The target is a cysteine-rich CPCC domain-containing protein from Bacillota, possibly one domain of a longer chain. The surface covered by the binder is mixed. Its center is a greasy patch of strand and loop residues: Ile21, Ile24, Phe29 and Phe35. Charge surrounds this patch, with Glu31 on one side and Arg47 and Arg67 on another, and Tyr71 lies on a nearby helix. Exposed backbone at Ile21, Gly22 and Ile24 can also take hydrogen bonds.

The binder is a 93-residue helical protein that meets this surface with its helices 4, 5 and 6. Nothing here was measured in a laboratory: the structures and the effects on binding are all computed predictions.

Target sequence: MGYRCLCCGYLTLPVPDREAIGYICPVCFWENDVFLKKYTHKSACNRSLTLQEGEKNFIKFGACQERLVQYVREPKEEEIPPYYS

Starting binder sequence: NEKIKAVLEEMKNDPEFKKRAEKLIEALEKGDIKEMILVAGNSKFRQAFLRKLQEEDPKALEELFELKEKLYASMDDEEYDKFIAASVEAQNQ

The predicted pose of the binder on its target:
């Protein structure tokens, strides 16, 4: 059982997001940024994308950055929150 | 840098982390930032190391992330993409 990635919403984090220092979600490739205070603040480690922009990119392209779509993987069954299924 | 090395020296006392701590110290001394990120990126080691560093010196943790951001900025798109993919692989061991 994993914890929710703030960008894609799948349960890919090994610990809660506030503890997942620098962890990169394998489904959307968002790098968890514990220094990020708001969803509209730019995340330097994510090419200055905001979390809001990363979410939109994931919906549109399948990754938080379009160029990274070739490296992502589908979420595992256990990574899909119950109400998504 | 000195606080970072001190934390790593402490982690060498744990047989589970000794080998990775030694590798990370070597990478730090060589200035091999890419290797530092990959070695420190292992999920279990990363959680222990970064949490301990955050507790003992949160400013040093911020400085490490600023260094990583500068490394990312120095990469072209292809190099960045491949490095991020390699970083995700390192999280799995």
């Amino acid at each position: 059982m994993g914890y929710r990635c703030l960008c894609c919403g799948y349960l890919t984090l090994p610990v809660p997001d506030r503890e997942a220092i620098g962890y990169i979600c394998p489904v959307c490739f968002w790098e968890n940024d514990v220094f990020l205070k708001k969803y509209t603040h730019k995340s330097a480690c994510n090419r200055s994308l905001t979390l809001q922009e990363g979410e939109k990119n994931f919906i549109k392209f399948g990754a938080c950055q379009e160029r990274l779509v070739q490296y992502v993987r589908e979420p595992k069954e256990e990574e899909i929150p119950p109400y998504y299924s | 840098n000195e606080k970072i090395k001190a934390v790593l020296e402490e982690m060498k006392n744990d047989p589970e982390f000794k080998k990775r701590a030694e590798k990370l110290i070597e990478a730090l001394e060589k200035g091999d930032i890419k290797e530092m990120i990959l070695v420190a990126g292992n999920s279990k080691f990363r959680q222990a190391f970064l949490r301990k560093l955050q507790e003992e010196d949160p400013k040093a943790l911020e400085e490490l992330f600023e260094l990583k951001e500068k490394l990312y900025a120095s990469m072209d798109d292809e190099e960045y993409d491949k490095f991020i993919a390699a970083s995700v692989e390192a999280q799995n061991q």

In the starting design, the binder's Leu50 and Phe65 cover the target's Ile21, while Ile84 and Val88 cover Ile24 and Phe29. Lys68 pairs with Glu31, and Asp77 and Asp81 pair with the arginines. This design is the first running best.

## Step 1: p.Glu62Gln, p.Tyr80Glu, p.Asp81Phe, p.Ala85Leu

In the running best, Glu62 on helix 5 lies against the target's Phe35. The other three residues are on helix 6. Tyr80 packs on Arg47 and hydrogen-bonds to Gln65, Asp81 forms a salt bridge with Arg67, and Ala85 touches Tyr71.

Put simply, this set of substitutions is predicted to make the binder stick to the target far less tightly, so the starting design stays. The model does not place the new side chains reliably, so their contacts cannot be described. One likely factor is that Phe81 has no charge to offer Arg67, though the four changes cannot be separated.

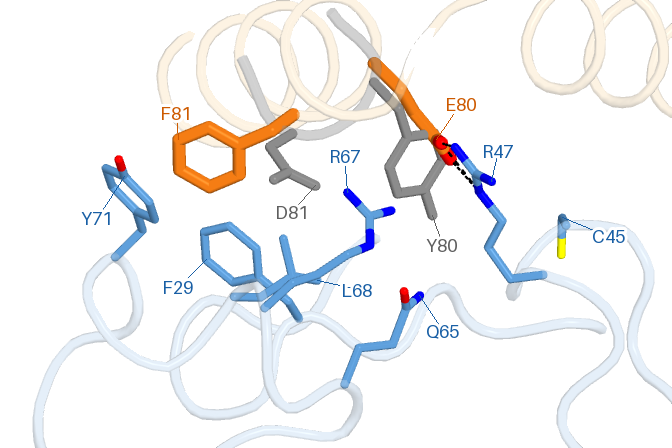
Close-up of p.Tyr80Glu and p.Asp81Phe near the target's Arg47, Gln65, Arg67 and Tyr71, with the old side chains in gray, the new ones in orange and the target's residues in blue. Only one of the repeated predictions is pictured each time, with dashes for its possible hydrogen bonds; the text counts only contacts that most of the models share.

## Step 2: p.Glu78Gln, p.Tyr80Asn

Both substitutions fall on helix 6. Glu78 only grazes the target's Arg67, whereas Tyr80 packs on Arg47 and hydrogen-bonds to Gln65.

Within the binder, the paired change is predicted to decrease its affinity for the target, and the starting design is kept. Gln78 still grazes Arg67, but Asn80 has only a slight touch on Arg47 and no longer bonds to Gln65. Asparagine is smaller than tyrosine and lacks its ring, which probably explains the thinner contact.

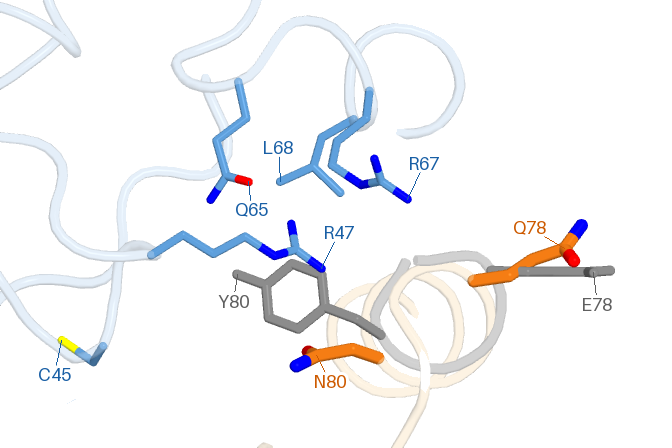
Close-up of p.Tyr80Asn and p.Glu78Gln near the target's Arg47, Gln65 and Arg67.

## Step 3: p.Ser43Lys, p.Arg46Gln, p.Glu69Gln, p.Asp76Ser

On helix 4, Ser43 just brushes the target's Tyr23, while Arg46 packs on Tyr23 and hydrogen-bonds to the backbone of Ile21. On helix 5, Glu69 packs on Ala44 and Cys45. Asp76, in the loop before helix 6, skims Arg47.

In terms of binding, the combination is predicted to be an improvement over the running best, and all four substitutions are carried forward. Lys43 now packs on Pro14 and Tyr23, and Gln46 hydrogen-bonds to the backbone of Gly22. Gln69 keeps Ala44 but gives up Cys45, and Ser76 changes little. Lysine's longer side chain plausibly accounts for the added contact at 43, but no single substitution can claim the gain.

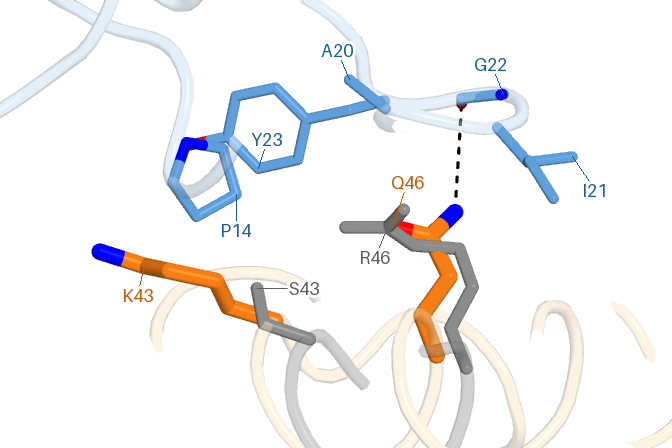
Close-up of p.Arg46Gln and p.Ser43Lys near the target's Pro14, Ile21, Gly22 and Tyr23.

## Step 4: p.Gln46Thr, p.Asp77Gln

Gln46 now bonds to the backbone of the target's Gly22. Asp77, at the start of helix 6, forms a salt bridge with Arg47 and packs on Arg67.

In the double variant, the binder's hold on the target is predicted to be weaker, so the design from step 3 remains. Thr46 makes no lasting contact, and Gln77 still packs on Arg67 but has lost the salt bridge. Glutamine is neutral, so it cannot replace aspartate's charge beside an arginine. How much each position contributes is unresolved.

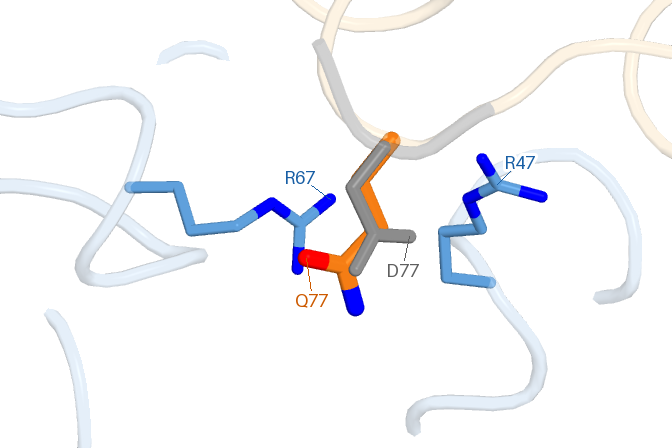
Close-up of p.Asp77Gln near the target's Arg47 and Arg67.

## Step 5: p.Leu61Phe, p.Lys68Arg

Both residues are on helix 5. Leu61 packs on the target's Ile21, and Lys68 forms a salt bridge with Glu31.

Together, p.Leu61Phe and p.Lys68Arg are predicted to leave the binder a weaker one, and neither is kept. The new residues themselves look well engaged: Phe61 reaches both Ile21 and Phe35, and Arg68 keeps Glu31 while adding a bond to the backbone of Gly22. Around them, however, Gln46 loses its bond to Gly22, and Gln54 and Phe65 lose their packing on Ile21. The larger side chains may have disturbed their neighbors.

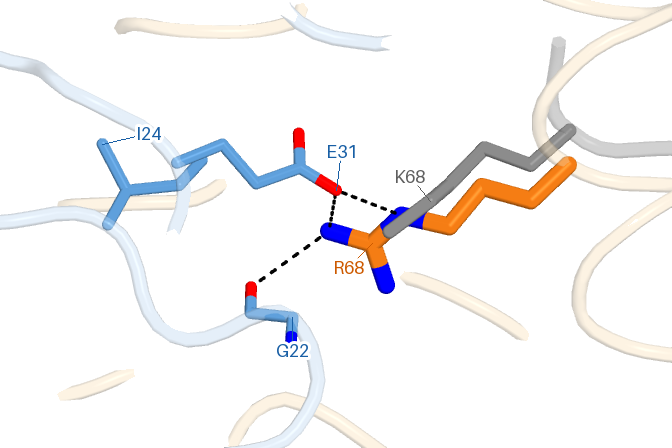
Close-up of p.Lys68Arg near the target's Gly22 and Glu31.

## Step 6: p.Gln54Glu, p.Met75Ala

Gln54, near the end of helix 4, packs on the target's Ile21. Met75, in the loop before helix 6, has no lasting contact.

Put simply, this pair is predicted to make the binder stick to the target far less tightly, and the running best stands. Glu54 loses its hold on Ile21, while Ala75 merely grazes Arg47. A charged side chain is a poor partner for greasy isoleucine, which may be part of the cause, but the contacts hardly account for so large a drop.

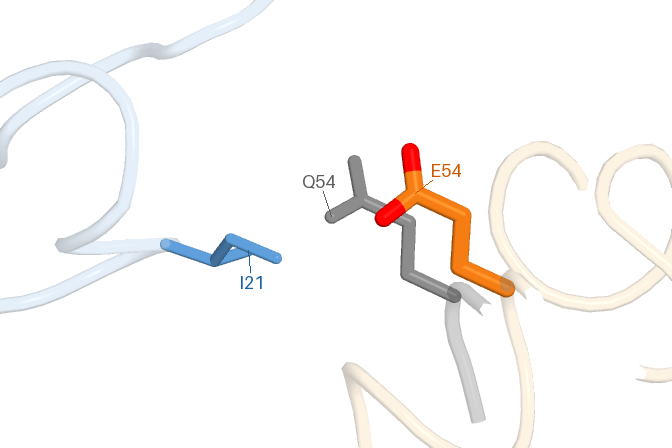
Close-up of p.Gln54Glu near the target's Ile21.

## Step 7: p.Lys43Ser, p.Gln46Ile

Two helix 4 positions from step 3 are revisited. Lys43 packs on the target's Pro14 and Tyr23, and Gln46 bonds to the backbone of Gly22.

Within the binder, these changes are predicted to decrease its affinity for the target, so Lys43 and Gln46 stay. Ser43 keeps Tyr23 but not Pro14, and Ile46 finds no lasting contact. Isoleucine's side chain cannot hydrogen-bond, which fits the loss at 46.

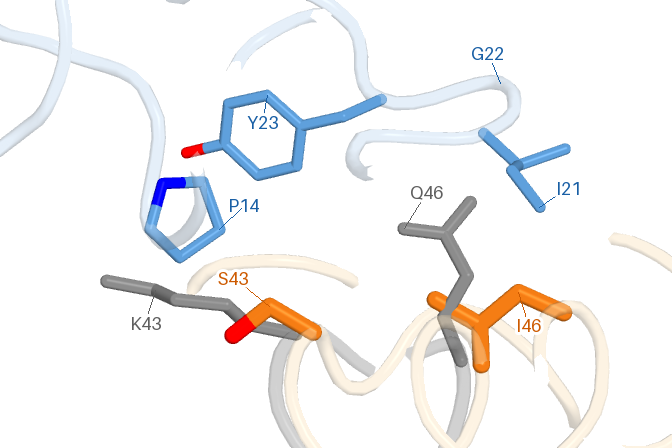
Close-up of p.Lys43Ser and p.Gln46Ile near the target's Pro14, Gly22 and Tyr23.

## Step 8: p.Gln47Val, p.Ala85Trp

Gln47 on helix 4 hydrogen-bonds to the backbone of the target's Ile21. Ala85 on helix 6 packs on Tyr71.

In terms of binding, the pair is predicted to be an improvement over the running best, and both substitutions are carried forward. Val47 trades the hydrogen bond for packing on Val15, while Gln46 now bonds to the backbone of Ile21 as well as Gly22. Trp85 still packs on Tyr71, offering a broad aromatic surface where alanine had a single methyl group. That larger surface is a plausible source of the gain, although Val47 arrived with it.

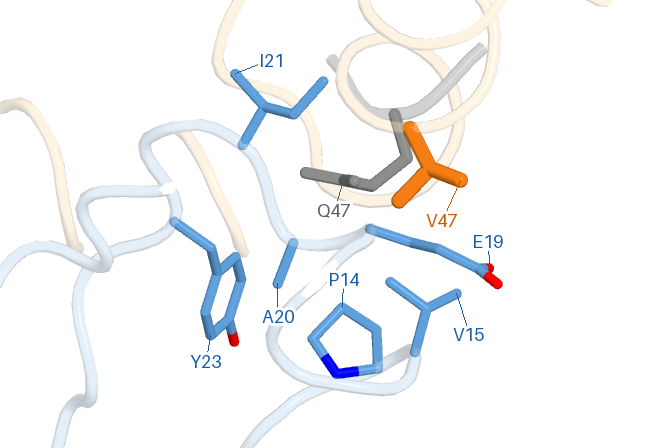
Close-up of p.Gln47Val near the target's Pro14, Val15 and Ile21.

## Step 9: p.Glu62Lys, p.Phe65Leu, p.Val88Leu, p.Gln91Arg

Glu62 and Phe65 on helix 5 both pack on the target's Phe35, and Phe65 also touches Asp33 and Cys45. On helix 6, Val88 packs on Ile24, Pro26 and Phe29, while Gln91 packs on Tyr23 and bonds to the backbone of Ile24.

In the quadruple variant, the binder's hold on the target is predicted to be far weaker, so the design from step 8 stays. No trustworthy placement emerges for the new side chains. Leucine lacks phenylalanine's aromatic ring, which may cost contact at 65, but four simultaneous changes leave the cause open.

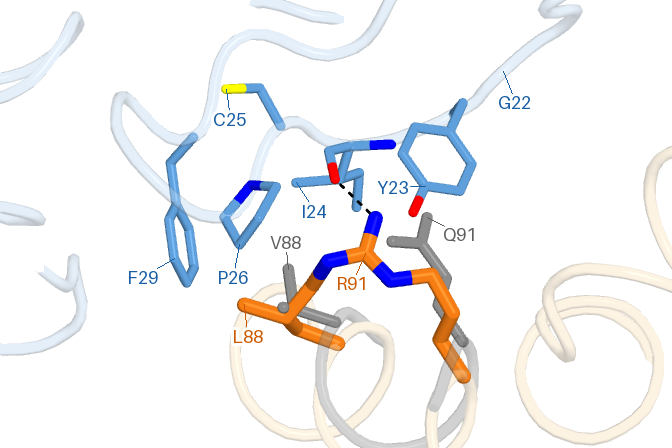
Close-up of p.Gln91Arg and p.Val88Leu near the target's Tyr23, Ile24, Pro26 and Phe29.

## Step 10: p.Gln46Glu, p.Asp77Glu

Gln46 bonds to the backbone of the target's Ile21 and Gly22. Asp77 forms a salt bridge with Arg47 and packs on Arg67.

The pair is predicted to leave the binder a much weaker one, and neither substitution is kept. Glu46 only skims Ile21 and Gly22. Glu77 retains a negative charge but pairs with Arg67 instead of Arg47. Glutamate is longer than aspartate, so size as well as charge may matter at 77.

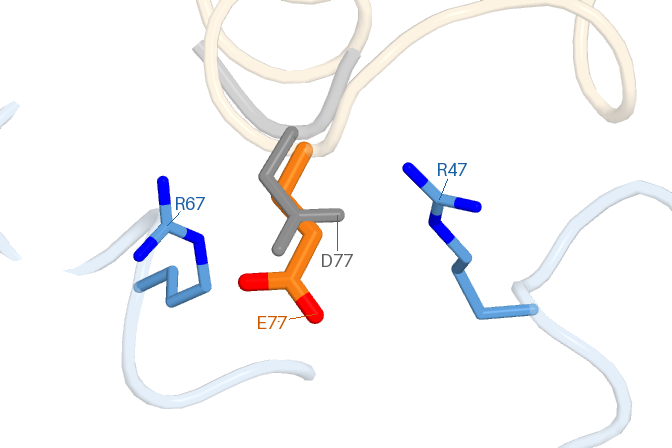
Close-up of p.Asp77Glu near the target's Arg47 and Arg67.

## Step 11: p.Arg51Leu, p.Gln91Arg

Arg51 on helix 4 lightly touches the target's Ile21. Gln91, near the end of helix 6, packs on Tyr23 and bonds to the backbone of Ile24.

Put simply, the two substitutions are predicted to make the binder stick to the target far less tightly, and the running best is unchanged. Leu51 packs on Glu19. Arg91 bonds to the backbone of Gly22 but gives up both earlier contacts, and Val88 loses Pro26. The bulkier, charged arginine seems a poor substitute for glutamine here, though Leu51 may share the blame.

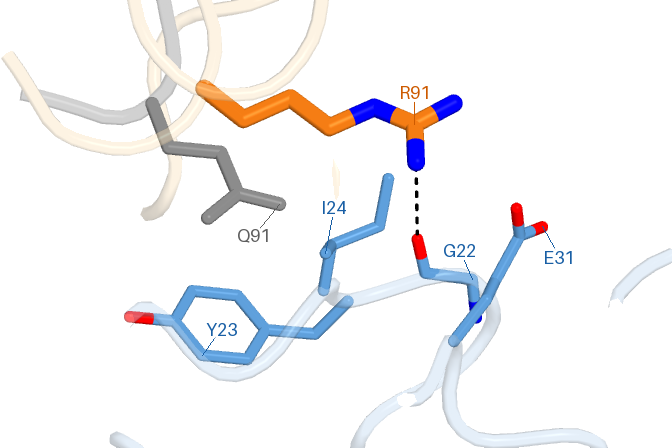
Close-up of p.Gln91Arg near the target's Gly22, Tyr23 and Ile24.

## Step 12: p.Gln46Ile, p.Trp85Leu

Gln46 bonds to the backbone of the target's Ile21 and Gly22, and Trp85 packs on Tyr71.

Within the binder, this double change is predicted to decrease its affinity for the target by a large margin, so Gln46 and Trp85 remain. Ile46 barely meets Ile21. Leu85 still packs on Tyr71, and several new bonds to Arg47 appear nearby, yet they do not rescue the prediction. Leucine is greasy but not aromatic, which may make it a lesser partner for tyrosine.

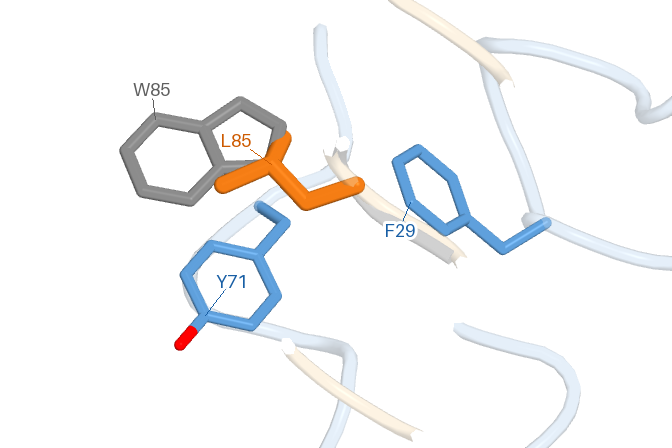
Close-up of p.Trp85Leu near the target's Tyr71.

## Step 13: p.Ile84Tyr, p.Gln91Val

On helix 6, Ile84 packs on the target's Ile24 and Phe29, and Gln91 packs on Tyr23 and bonds to the backbone of Ile24.

In terms of binding, the pair is predicted to be a large step backward from the running best, and it is dropped. The new side chains have no dependable modelled position. Tyrosine is much larger than isoleucine and may not fit the same space, while valine cannot replace glutamine's hydrogen bond.

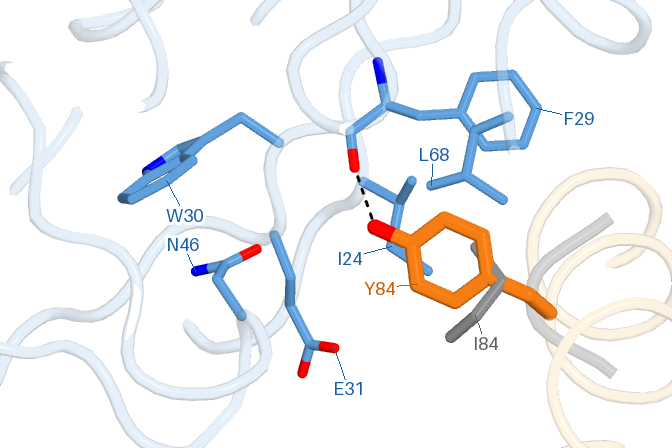
Close-up of p.Ile84Tyr near the target's Ile24 and Phe29.

## Step 14: p.Gln54Glu, p.Ser76Arg, p.Asp77Glu, p.Gln91Met

Gln54 packs on the target's Ile21, and Ser76 skims Arg47. Asp77 pairs with Arg47 and packs on Arg67, while Gln91 packs on Tyr23 and bonds to the backbone of Ile24.

In this variant, the binder's hold on the target is predicted to be far weaker, and the design from step 8 still leads. Glu54 scarcely touches Ile21, Arg76 has no lasting contact, and Glu77 again pairs with Arg67 rather than Arg47. Met91 packs on Tyr23 and Ile24 but loses the backbone bond, as expected of a side chain without glutamine's polar group.

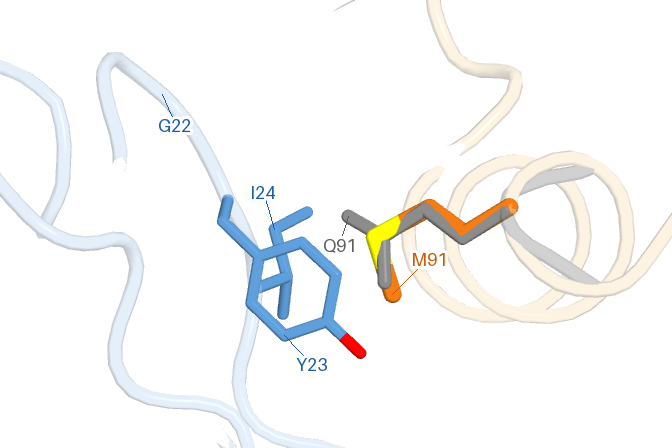
Close-up of p.Gln91Met near the target's Tyr23 and Ile24.

## Step 15: p.Lys43Ser, p.Trp85Ala

Both substitutions restore residues of the starting design. Lys43 packs on the target's Pro14 and Tyr23, and Trp85 packs on Tyr71.

Together they are predicted to leave the binder a weaker one, so Lys43 and Trp85 stay. Ser43 makes no lasting contact, while Ala85 still touches Tyr71. Both replacements are much smaller, so lost contact surface is a reasonable explanation.

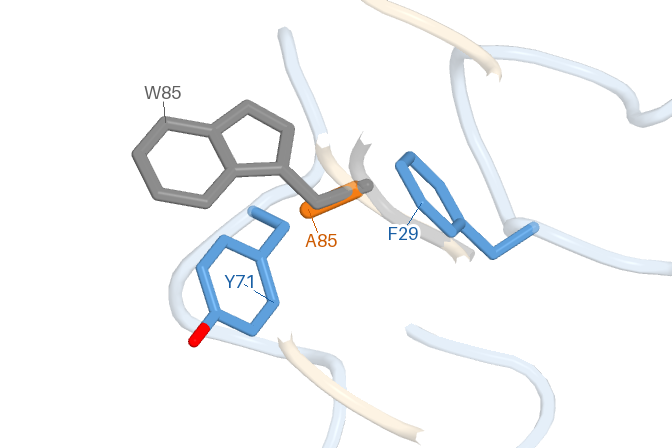
Close-up of p.Trp85Ala near the target's Tyr71.

## Step 16: p.Lys34Arg, p.Gln54Lys

Lys34 on helix 3 has no lasting contact with the target. Gln54 on helix 4 packs on Ile21.

Put simply, this pair is predicted to make the binder stick to the target more tightly, and both substitutions are carried forward. Arg34 still touches nothing, and Lys54 only grazes Arg18 and Ile21. Elsewhere, Phe65 regains Ile21, and the backbones of Tyr72 and Met75 bond to Arg47. The direct contacts of the new residues do not explain the gain.

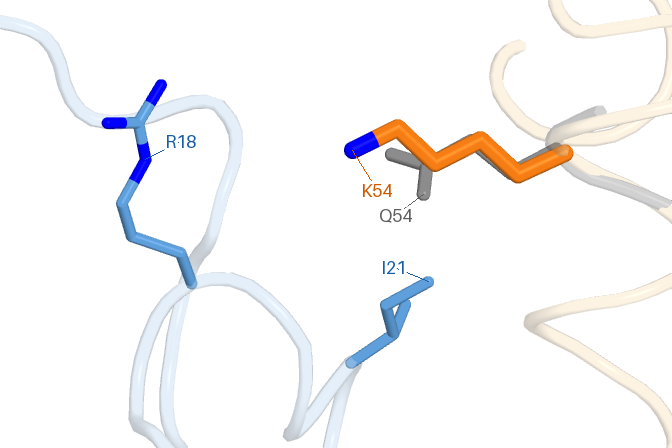
Close-up of p.Gln54Lys near the target's Arg18 and Ile21.

## The final design

The design from step 16 is the overall best, predicted to bind far more strongly than the starting design.

Final binder sequence: NEKIKAVLEEMKNDPEFKKRAEKLIEALEKGDIREMILVAGNKKFQVAFLRKLKEEDPKALEELFELKQKLYASMSDEEYDKFIWASVEAQNQ

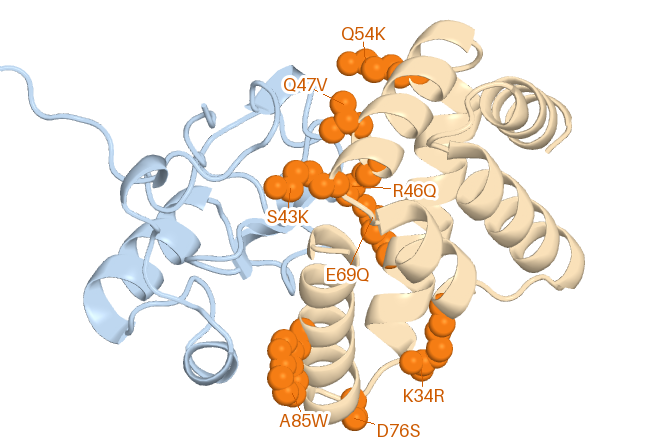
The whole final complex, with the target in pale blue, the binder in pale orange and the side chains that differ from the start shown as orange spheres.

## What this target wants from a binder

The predictions favor a greasy core flanked by well-placed polar and charged groups. Leu50, Leu61 and Phe65 cover Ile21, while Ile84 and Val88 cover Ile24 and Phe29. Replacing Phe65, Ile84 or Val88 accompanies large predicted losses, but always alongside other changes.

At the backbone edge, glutamine is favored at 46 and 91. Thr, Ile and Glu at 46, and Arg, Val and Met at 91, all appear in weaker designs. Near the arginines, the predictions favor Asp77 and Tyr80: neutral Gln77 and longer Glu77 both accompany losses, as do Glu80 and Asn80. Asp81 pairs with Arg67, and Lys68 pairs with Glu31.

At the rim, Lys43 suits Pro14 and Tyr23, and Trp85 suits Tyr71; smaller residues at either position come with weaker predictions. Val47 adds packing on Pro14 and Val15. At 54, lysine is favored and glutamate is best avoided, though the contacts do not show why. Because every step combined substitutions, these preferences are well-supported guesses rather than isolated effects.